# Side-chain replacements in a nanobody against a cupin domain

Our target was a cupin type-2 domain-containing protein, from a family known for its compact beta-barrel fold.

Target sequence: MADGGMTVTKFESKSHNNPDEVRSPDKTRVEVVRLPGFTLGRLNMEPGWKWSECVKPVVKTDSCQVSHVGYVVSGTLTVKMNDGTQKTFEPGTSYTIPPGHDAWVEGNERFVCIEVMSAEQFAKPA

The starting binder was a nanobody, numbered here straight along the chain rather than by an antibody convention: EVQLVESGGGLVQAGGSLRLSCVASGITISGHAMAWYRQPPGNERDWVATINDAGAHYADSVKGRFTVSRDNAKNTLYLQMNSLEPEDTATYYCWDFNYLIWGQGTLVTVSS

Folding the sequences together gives this model.
Amino acid sequence: MADGGMTVTKFESKSHNNPDEVRSPDKTRVEVVRLPGFTLGRLNMEPGWKWSECVKPVVKTDSCQVSHVGYVVSGTLTVKMNDGTQKTFEPGTSYTIPPGHDAWVEGNERFVCIEVMSAEQFAKPA
Amino acid sequence: EVQLVESGGGLVQAGGSLRLSCVASGITISGHAMAWYRQPPGNERDWVATINDAGAHYADSVKGRFTVSRDNAKNTLYLQMNSLEPEDTATYYCWDFNYLIWGQGTLVTVSS
Repeated sequence: MADGGMTVTKFESKSHNNPDEVRSPDKTRVEVVRLPGFTLGRLNMEPGWKWSECVKPVVKTDSCQVSHVGYVVSGTLTVKMNDGTQKTFEPGTSYTIPPGHDAWVEGNERFVCIEVMSAEQFAKPA
Repeated sequence: EVQLVESGGGLVQAGGSLRLSCVASGITISGHAMAWYRQPPGNERDWVATINDAGAHYADSVKGRFTVSRDNAKNTLYLQMNSLEPEDTATYYCWDFNYLIWGQGTLVTVSS
């Protein structure tokens, strides 16, 4: 019984084509949409994007420290965990990625995904 | 408005301790990868510590002396700094890896 549904009390929508914020790290565009209780990003990574080349020089950690939950809209991304485990994500894939990884866009197609950037209300008591 | 606001900085003698706080508003930091960075006078901003789902992680220069933690009920990230050295003098910044925002910074000065 501890795992109920989400608590959502407001009927809202907003397009990632008109986002609340845009963040543009190297070879990346993140279109941020804030909804009641959670924030979604549509991430657009250009061909040639690689976390260890584009992000590591700025954040200066040995590997990506973020937990990711997302869905691939288009393009292809390879993720390599610190233990050497590797997966390639193609369109239509839902994924989770724990901390401790590198990642890169495959081929010449832009990689587009939707990720949960912040989730305040999931499983939270009323 | 999403904000990270640091506090707890100040002047302390070498060997002393300080506890920094970073209070988040407009987002919930539970489950986020959160970090402390520091910028010594005239230098680049350097990574200090991260707390994420894999635990707490530290730069070699602070291991054993600094502890990162968070209180999800207070939506607050902490940095406990012990055995402070003059080389720890810097402006300390809170960072949210998930939301991609910086705090405003809090100055720590360690005198010999």

Let's begin with the site on the target. One part lay on strands, where charged Glu21, Arg23 and Arg34 accompanied Val32, Thr39 and Met117. The other ran from Val59, in a helix, into a loop carrying Lys60, Thr61, Gln65, Val66 and Ser67.

The nanobody's CDR3 reached both parts, with Tyr99 on the strands and Phe97 against the target's Val59 and Val66. Its CDR2 met the loop around Gln65, while its framework residues Glu44 and Asp46 formed salt bridges with the target's Lys60.

Every structure and binding effect here was predicted by a model, and none was measured in an experiment. Each variant was built from the running best, initially the starting design, and compared with it.

## T50P

Replacing the binder's Thr50, in CDR2, with proline was predicted to destabilize the complex. Threonine had rested against the target's Gln65, whereas proline found no lasting partner. New contacts appeared around the target's Val59 to Thr61, but the binder's Asn52 lost its hydrogen bond to the Gln65 backbone, and Asp46 lost its salt bridge. Proline restricts the backbone and may have disturbed how CDR2 sat.

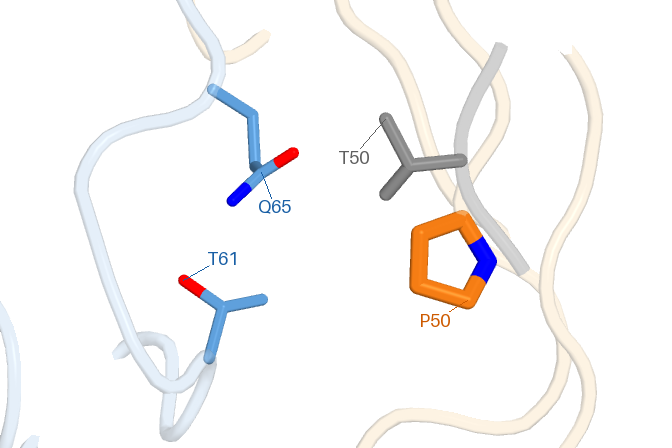
T50P beside target Thr61 and Gln65, with the old side chain in gray, the new one in orange and target residues in blue. In every panel, a dashed line is a polar contact in that particular model; the discussion ignores those that don't recur across predictions.

## H32V and L100K

With H32V in CDR1 and L100K in CDR3, the nanobody was far less likely to bind, by the model. His32 had hydrogen-bonded to the backbone of the target's Met117, and Leu100 had lain against the target's Arg23. Valine's side chain cannot make that bond, and lysine would bring positive charge toward arginine. Either could have hurt, but the variant could not be placed reliably.

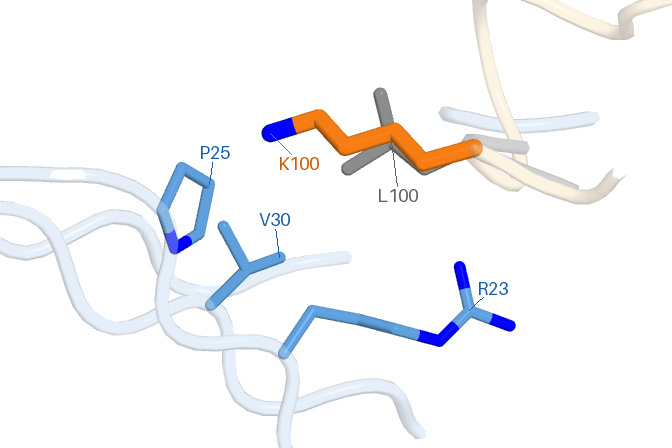
L100K laid onto the earlier design's pose, near target Arg23, Pro25 and Val30.

## N98Y

Tyrosine in place of CDR3's Asn98 was predicted to destabilize the complex severely. Asparagine had only grazed the target's Val66, Ser67 and Met117, and the variant had no dependable binding geometry. A light contact need not mean spare room: the ring may simply have been too large.

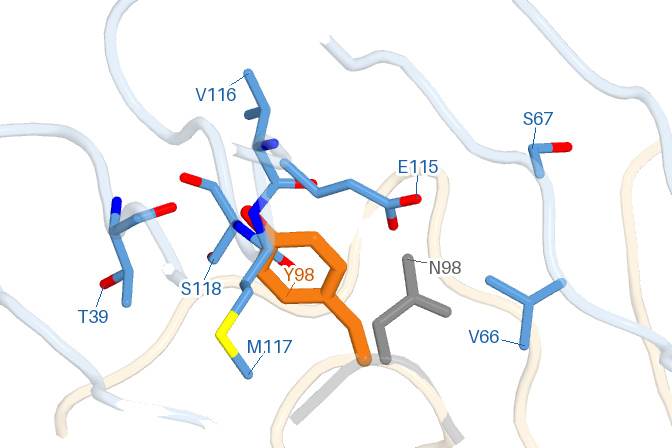
N98Y superimposed on the earlier pose, with target residues including Val66, Ser67 and Met117.

## T50W and L100I

Together, T50W in CDR2 and L100I in CDR3 were predicted to stabilize the complex. Trp50 kept the contact with the target's Gln65 and also reached Thr61, plausibly because a broad ring covers more of that loop. Ile100 gave up leucine's contacts with the target's Arg23 and settled against Pro25.

Elsewhere, the binder's Val2 gained packing and a backbone hydrogen bond with the target's Glu21, while Asp46 traded its salt bridge to the target's Lys60 for simple contact. Neither replacement could be credited alone. Both were carried forward in the new running best.

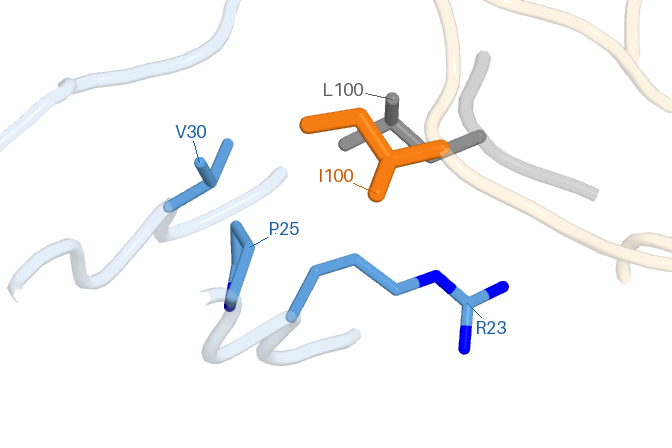
L100I with target Arg23, Pro25 and Val30.

## T28D and Y99I

Pairing T28D in CDR1 with Y99I in CDR3 made binding less likely, by the model. Asp28 kept threonine's contacts with the target's Ser118 and Glu120, although it put one acid beside another. In the running best, Tyr99 hydrogen-bonded to the target's Glu21 and lay across Glu21, Arg23, Val32 and Met117. Isoleucine retained only the Met117 packing, adding a backbone hydrogen bond to Arg23. Charge repulsion, the smaller footprint or both could have been responsible.

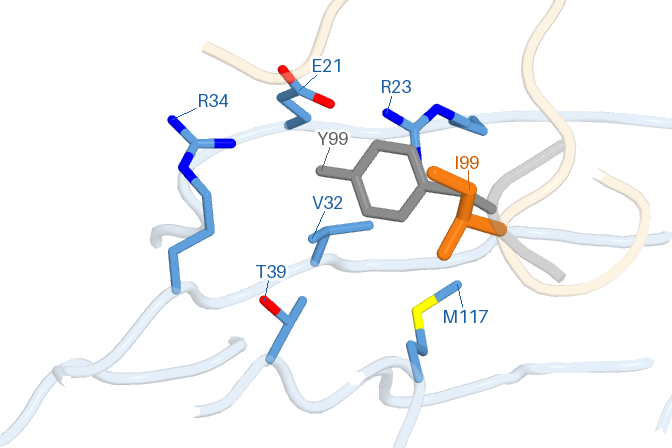
Y99I among target residues including Glu21, Arg23, Val32 and Met117.

## Y99L

On its own, leucine at the binder's position 99 was predicted to destabilize the complex. It touched the target's Thr39 and Met117 and bonded to Arg23 through its backbone, but lost Glu21 and Val32. The binder's His32 also shifted its hydrogen bond from the target's Met117 to Ser118. Hydrophobic bulk alone seemed a poor substitute for tyrosine on this partly charged surface.

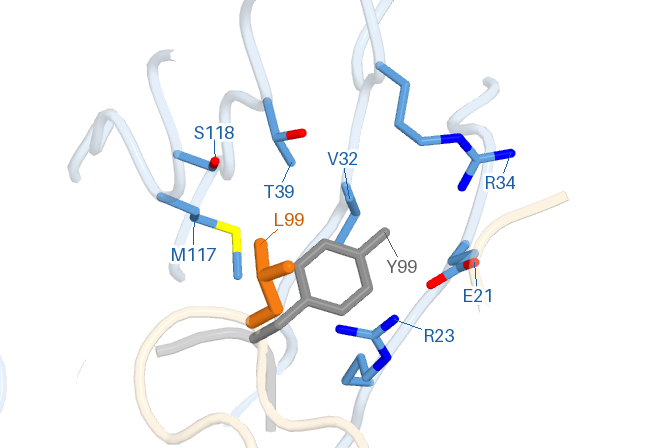
Y99L with target residues including Glu21, Arg23, Thr39 and Met117.

## G26S and N52L

The variant combining G26S in CDR1 and N52L in CDR2 was much less likely to bind, by the model. In the running best, Gly26 only brushed the target's Arg34, and Asn52 sat at the edge of the target's Gln65 and Pro99. No trustworthy arrangement emerged for the variant, and those faint contacts did not explain so large a loss.

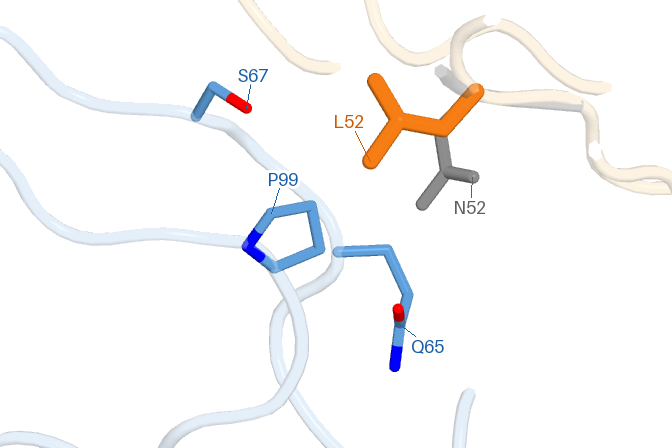
N52L placed on the earlier pose, beside target Gln65, Ser67 and Pro99.

## H32R

The model predicted strong destabilization when CDR1's His32 became arginine. Histidine had hydrogen-bonded to the backbone of the target's Met117, and with arginine the nanobody's position became uncertain. Arginine can donate hydrogen bonds too, but a backbone partner has little freedom to move, so the longer side chain may not have fitted the distance.

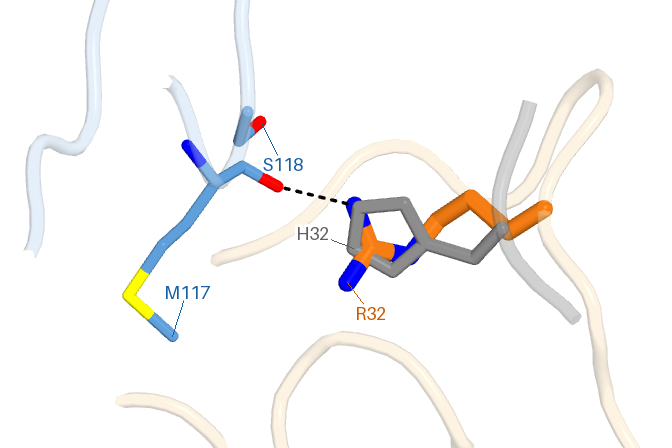
H32R next to target Met117 and Ser118.

## N98V and I101A

The CDR3 replacements N98V and I101A left the nanobody far less likely to bind, by the model. In the running best, Asn98 leaned on the target's Val66 and Ile101 on its Arg23. Valine removed a polar group and branched close to the backbone, while alanine removed most of a packing surface. With no reliable complex to inspect, either remained a possible cause.

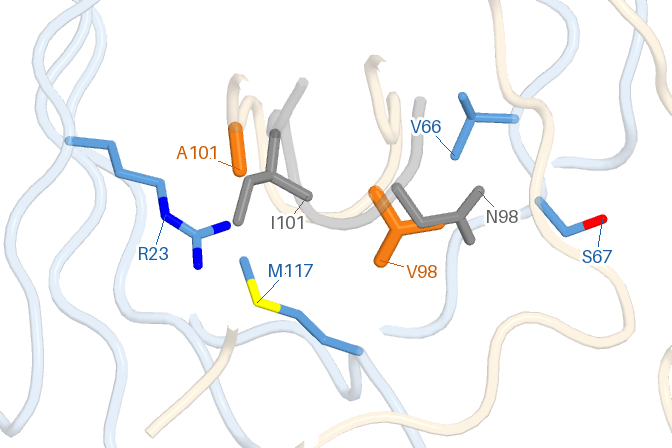
N98V and I101A with target Arg23, Val66, Ser67 and Met117.

## Y99P

Proline at the binder's position 99 was predicted to destabilize the complex greatly, and the model could not settle on a placement. The replacement removed the ring that had spanned the target's strands and the hydroxyl available to Glu21. Proline also lacks a backbone amide hydrogen and may have bent CDR3 out of shape.

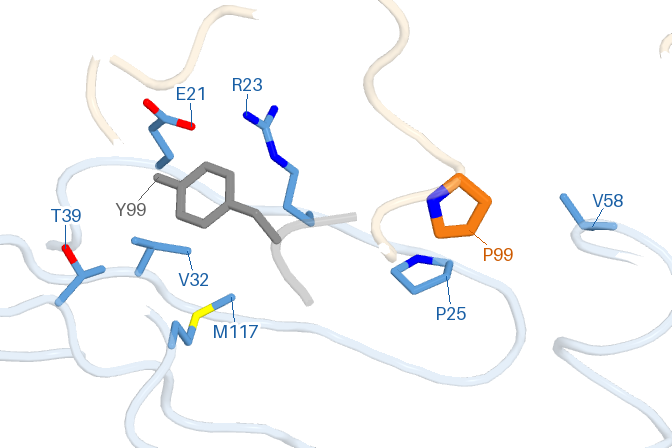
Y99P overlaid on the earlier pose, with target residues including Glu21, Arg23, Val32 and Met117.

## F97W

Enlarging CDR3's Phe97 to tryptophan made binding much less likely, by the model. Phenylalanine had nestled among the target's Val59, Thr61 and Val66, a largely nonpolar patch well suited to a phenyl ring. The variant had no convincing fit. Since tryptophan is also aromatic, its size or shape was the likelier problem.

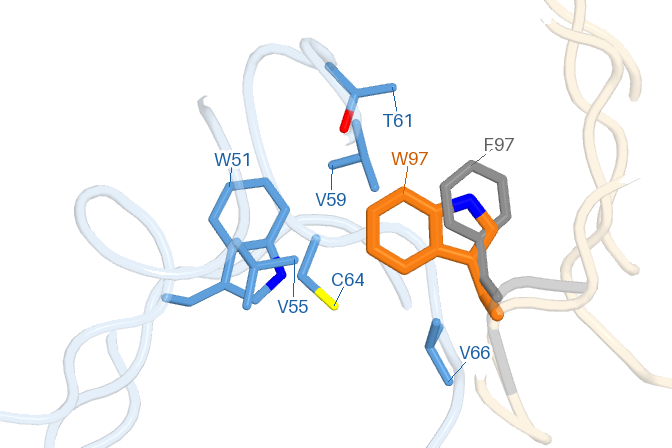
F97W among target residues including Val59, Thr61 and Val66.

## G26S and Y99H

A large predicted destabilization followed from G26S in CDR1 with Y99H in CDR3. The variant's contacts could not be read with confidence. Histidine's smaller, more polar ring may have covered the target's Val32 and Met117 poorly. Gly26 had hardly met the target, but glycine permits unusual backbone angles, and both variants containing G26S fared badly, so histidine could not take the blame alone.

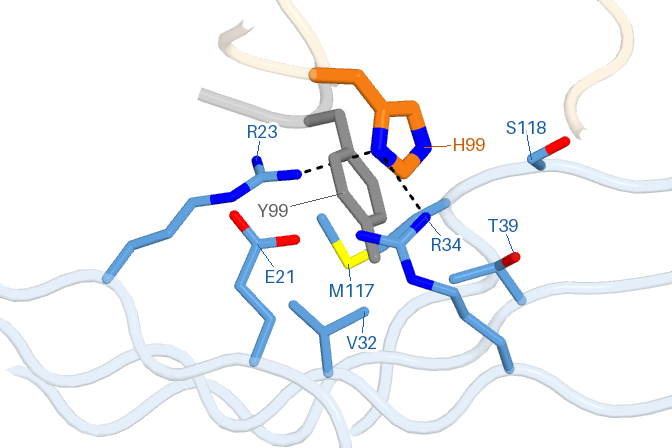
Y99H near target residues including Glu21, Arg23, Val32 and Met117.

## F97I and Y99S

By the model, a nanobody carrying both F97I and Y99S was far less likely to bind. These replacements took away the CDR3 rings that had covered the target's Val59 and Val66 on one side and its Val32 and Met117 on the other. No well-defined complex remained, perhaps because the smaller side chains buried too little surface.

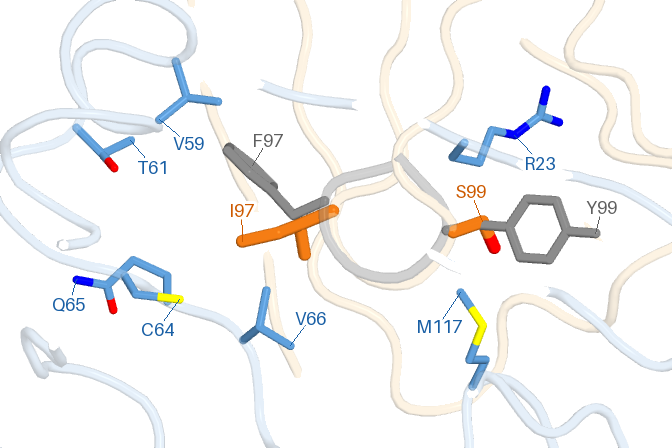
F97I and Y99S laid onto the earlier pose, with target residues including Arg23, Val59, Val66 and Met117.

## Y99W

Exchanging the binder's Tyr99 for tryptophan was predicted to destabilize the complex sharply. The new ring still lay against the target's Arg23, Val32 and Met117 and added Thr39, but the hydrogen bond to Glu21 disappeared. The binder's Val2 and Thr28 also lost their backbone hydrogen bonds to the target's Glu21 and Ser118, respectively. The larger ring may have fitted locally at a cost to the surrounding interface.

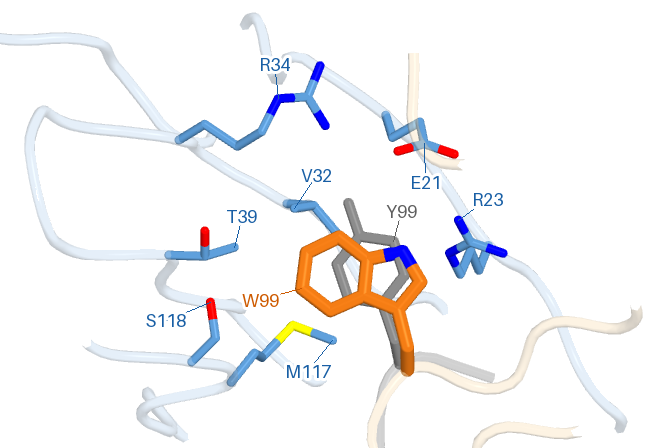
Y99W with target residues including Glu21, Arg23, Val32, Thr39 and Met117.

## I100V

Trimming CDR3's Ile100 to valine made the nanobody less likely to bind, by the model. Contact with the target's Pro25 vanished, as did the hydrogen bond from the binder's Val2 to Glu21. The backbones of Tyr99 and Val100 gained hydrogen bonds to the target's Arg23, apparently without making up the difference. Isoleucine's extra carbon probably supplied the reach to Pro25.

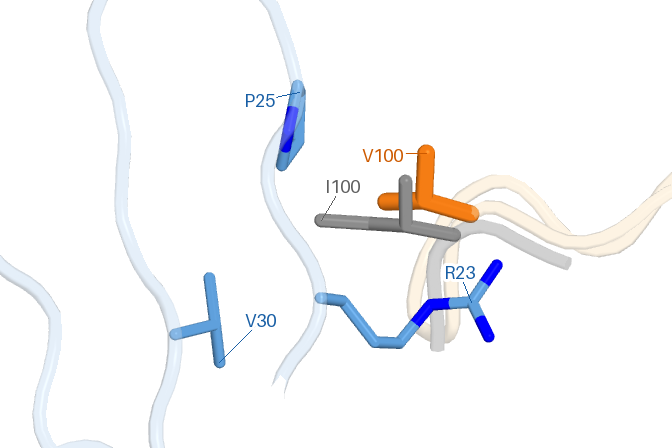
I100V beside target Arg23, Pro25 and Val30.

## F97N

Asparagine in place of the binder's Phe97 was predicted to be strongly destabilizing, and gave no credible bound arrangement. A small polar amide would be a poor partner for the target's Val59 and Val66. Taken with the tryptophan variant, this suggested that the patch needed both nonpolar character and a particular size.

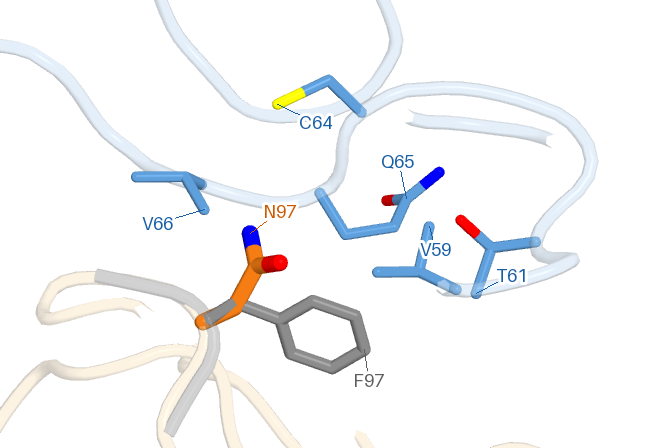
F97N superimposed on the earlier pose, with target residues including Val59, Thr61 and Val66.

## W50Y

Changing CDR2's Trp50 to tyrosine was predicted to stabilize the complex. Tyrosine kept the packing against the target's Thr61 and Gln65, so the contact changes lay elsewhere. The binder's Trp47 met the target's Thr61, Asn52 rested against Pro99, and Asp53 hydrogen-bonded to Ser67, although Ile101 lost touch with Arg23. The smaller ring may have covered the loop while letting its neighbors approach. This variant became the running best.

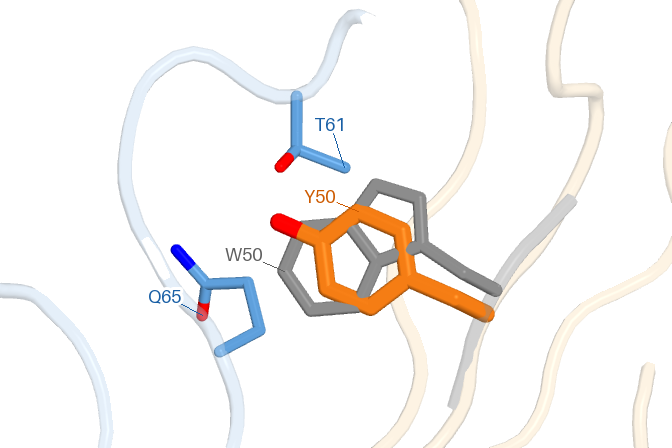
W50Y against target Thr61 and Gln65.

## The design with T50Y and L100I

The overall best differed from the start by T50Y and L100I. It was more likely to bind than the starting design, by the model, though confidence in its interface was only moderate.

Final sequence: EVQLVESGGGLVQAGGSLRLSCVASGITISGHAMAWYRQPPGNERDWVAYINDAGAHYADSVKGRFTVSRDNAKNTLYLQMNSLEPEDTATYYCWDFNYIIWGQGTLVTVSS

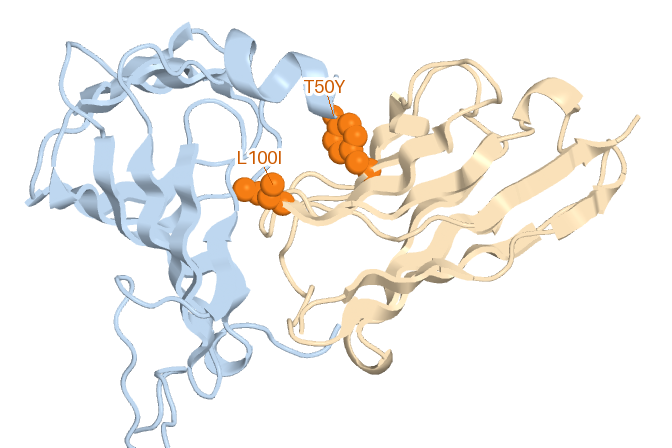
The whole final complex, with the target in pale blue, the binder in pale orange and the side chains changed by T50Y and L100I as orange spheres.

So what did this target want from a binder? In CDR3, the predictions favored phenylalanine at 97 against the target's Val59 and Val66, and tyrosine at 99, whose ring covered the target's strands while it hydrogen-bonded to Glu21 and Arg34 in the final design. They preferred isoleucine to valine at 100. At binder position 50, they favored an aromatic ring over the target's Thr61 and Gln65, with tyrosine ahead of tryptophan.

Around that core, the favored design kept polar partners: the binder's His32 for the target's Met117 backbone, Asn52 for Gln65, Asp53 for Ser67, and, from the framework, Tyr37 for the Val59 backbone and Glu44 for Lys60.

The predictions argued against proline at binder positions 50 and 99, larger rings at 97 and 99, a small polar residue at 97, an aliphatic one at 99, arginine at 32 and tyrosine at 98. They favored side chains matched in size and polarity to each patch over bulk alone.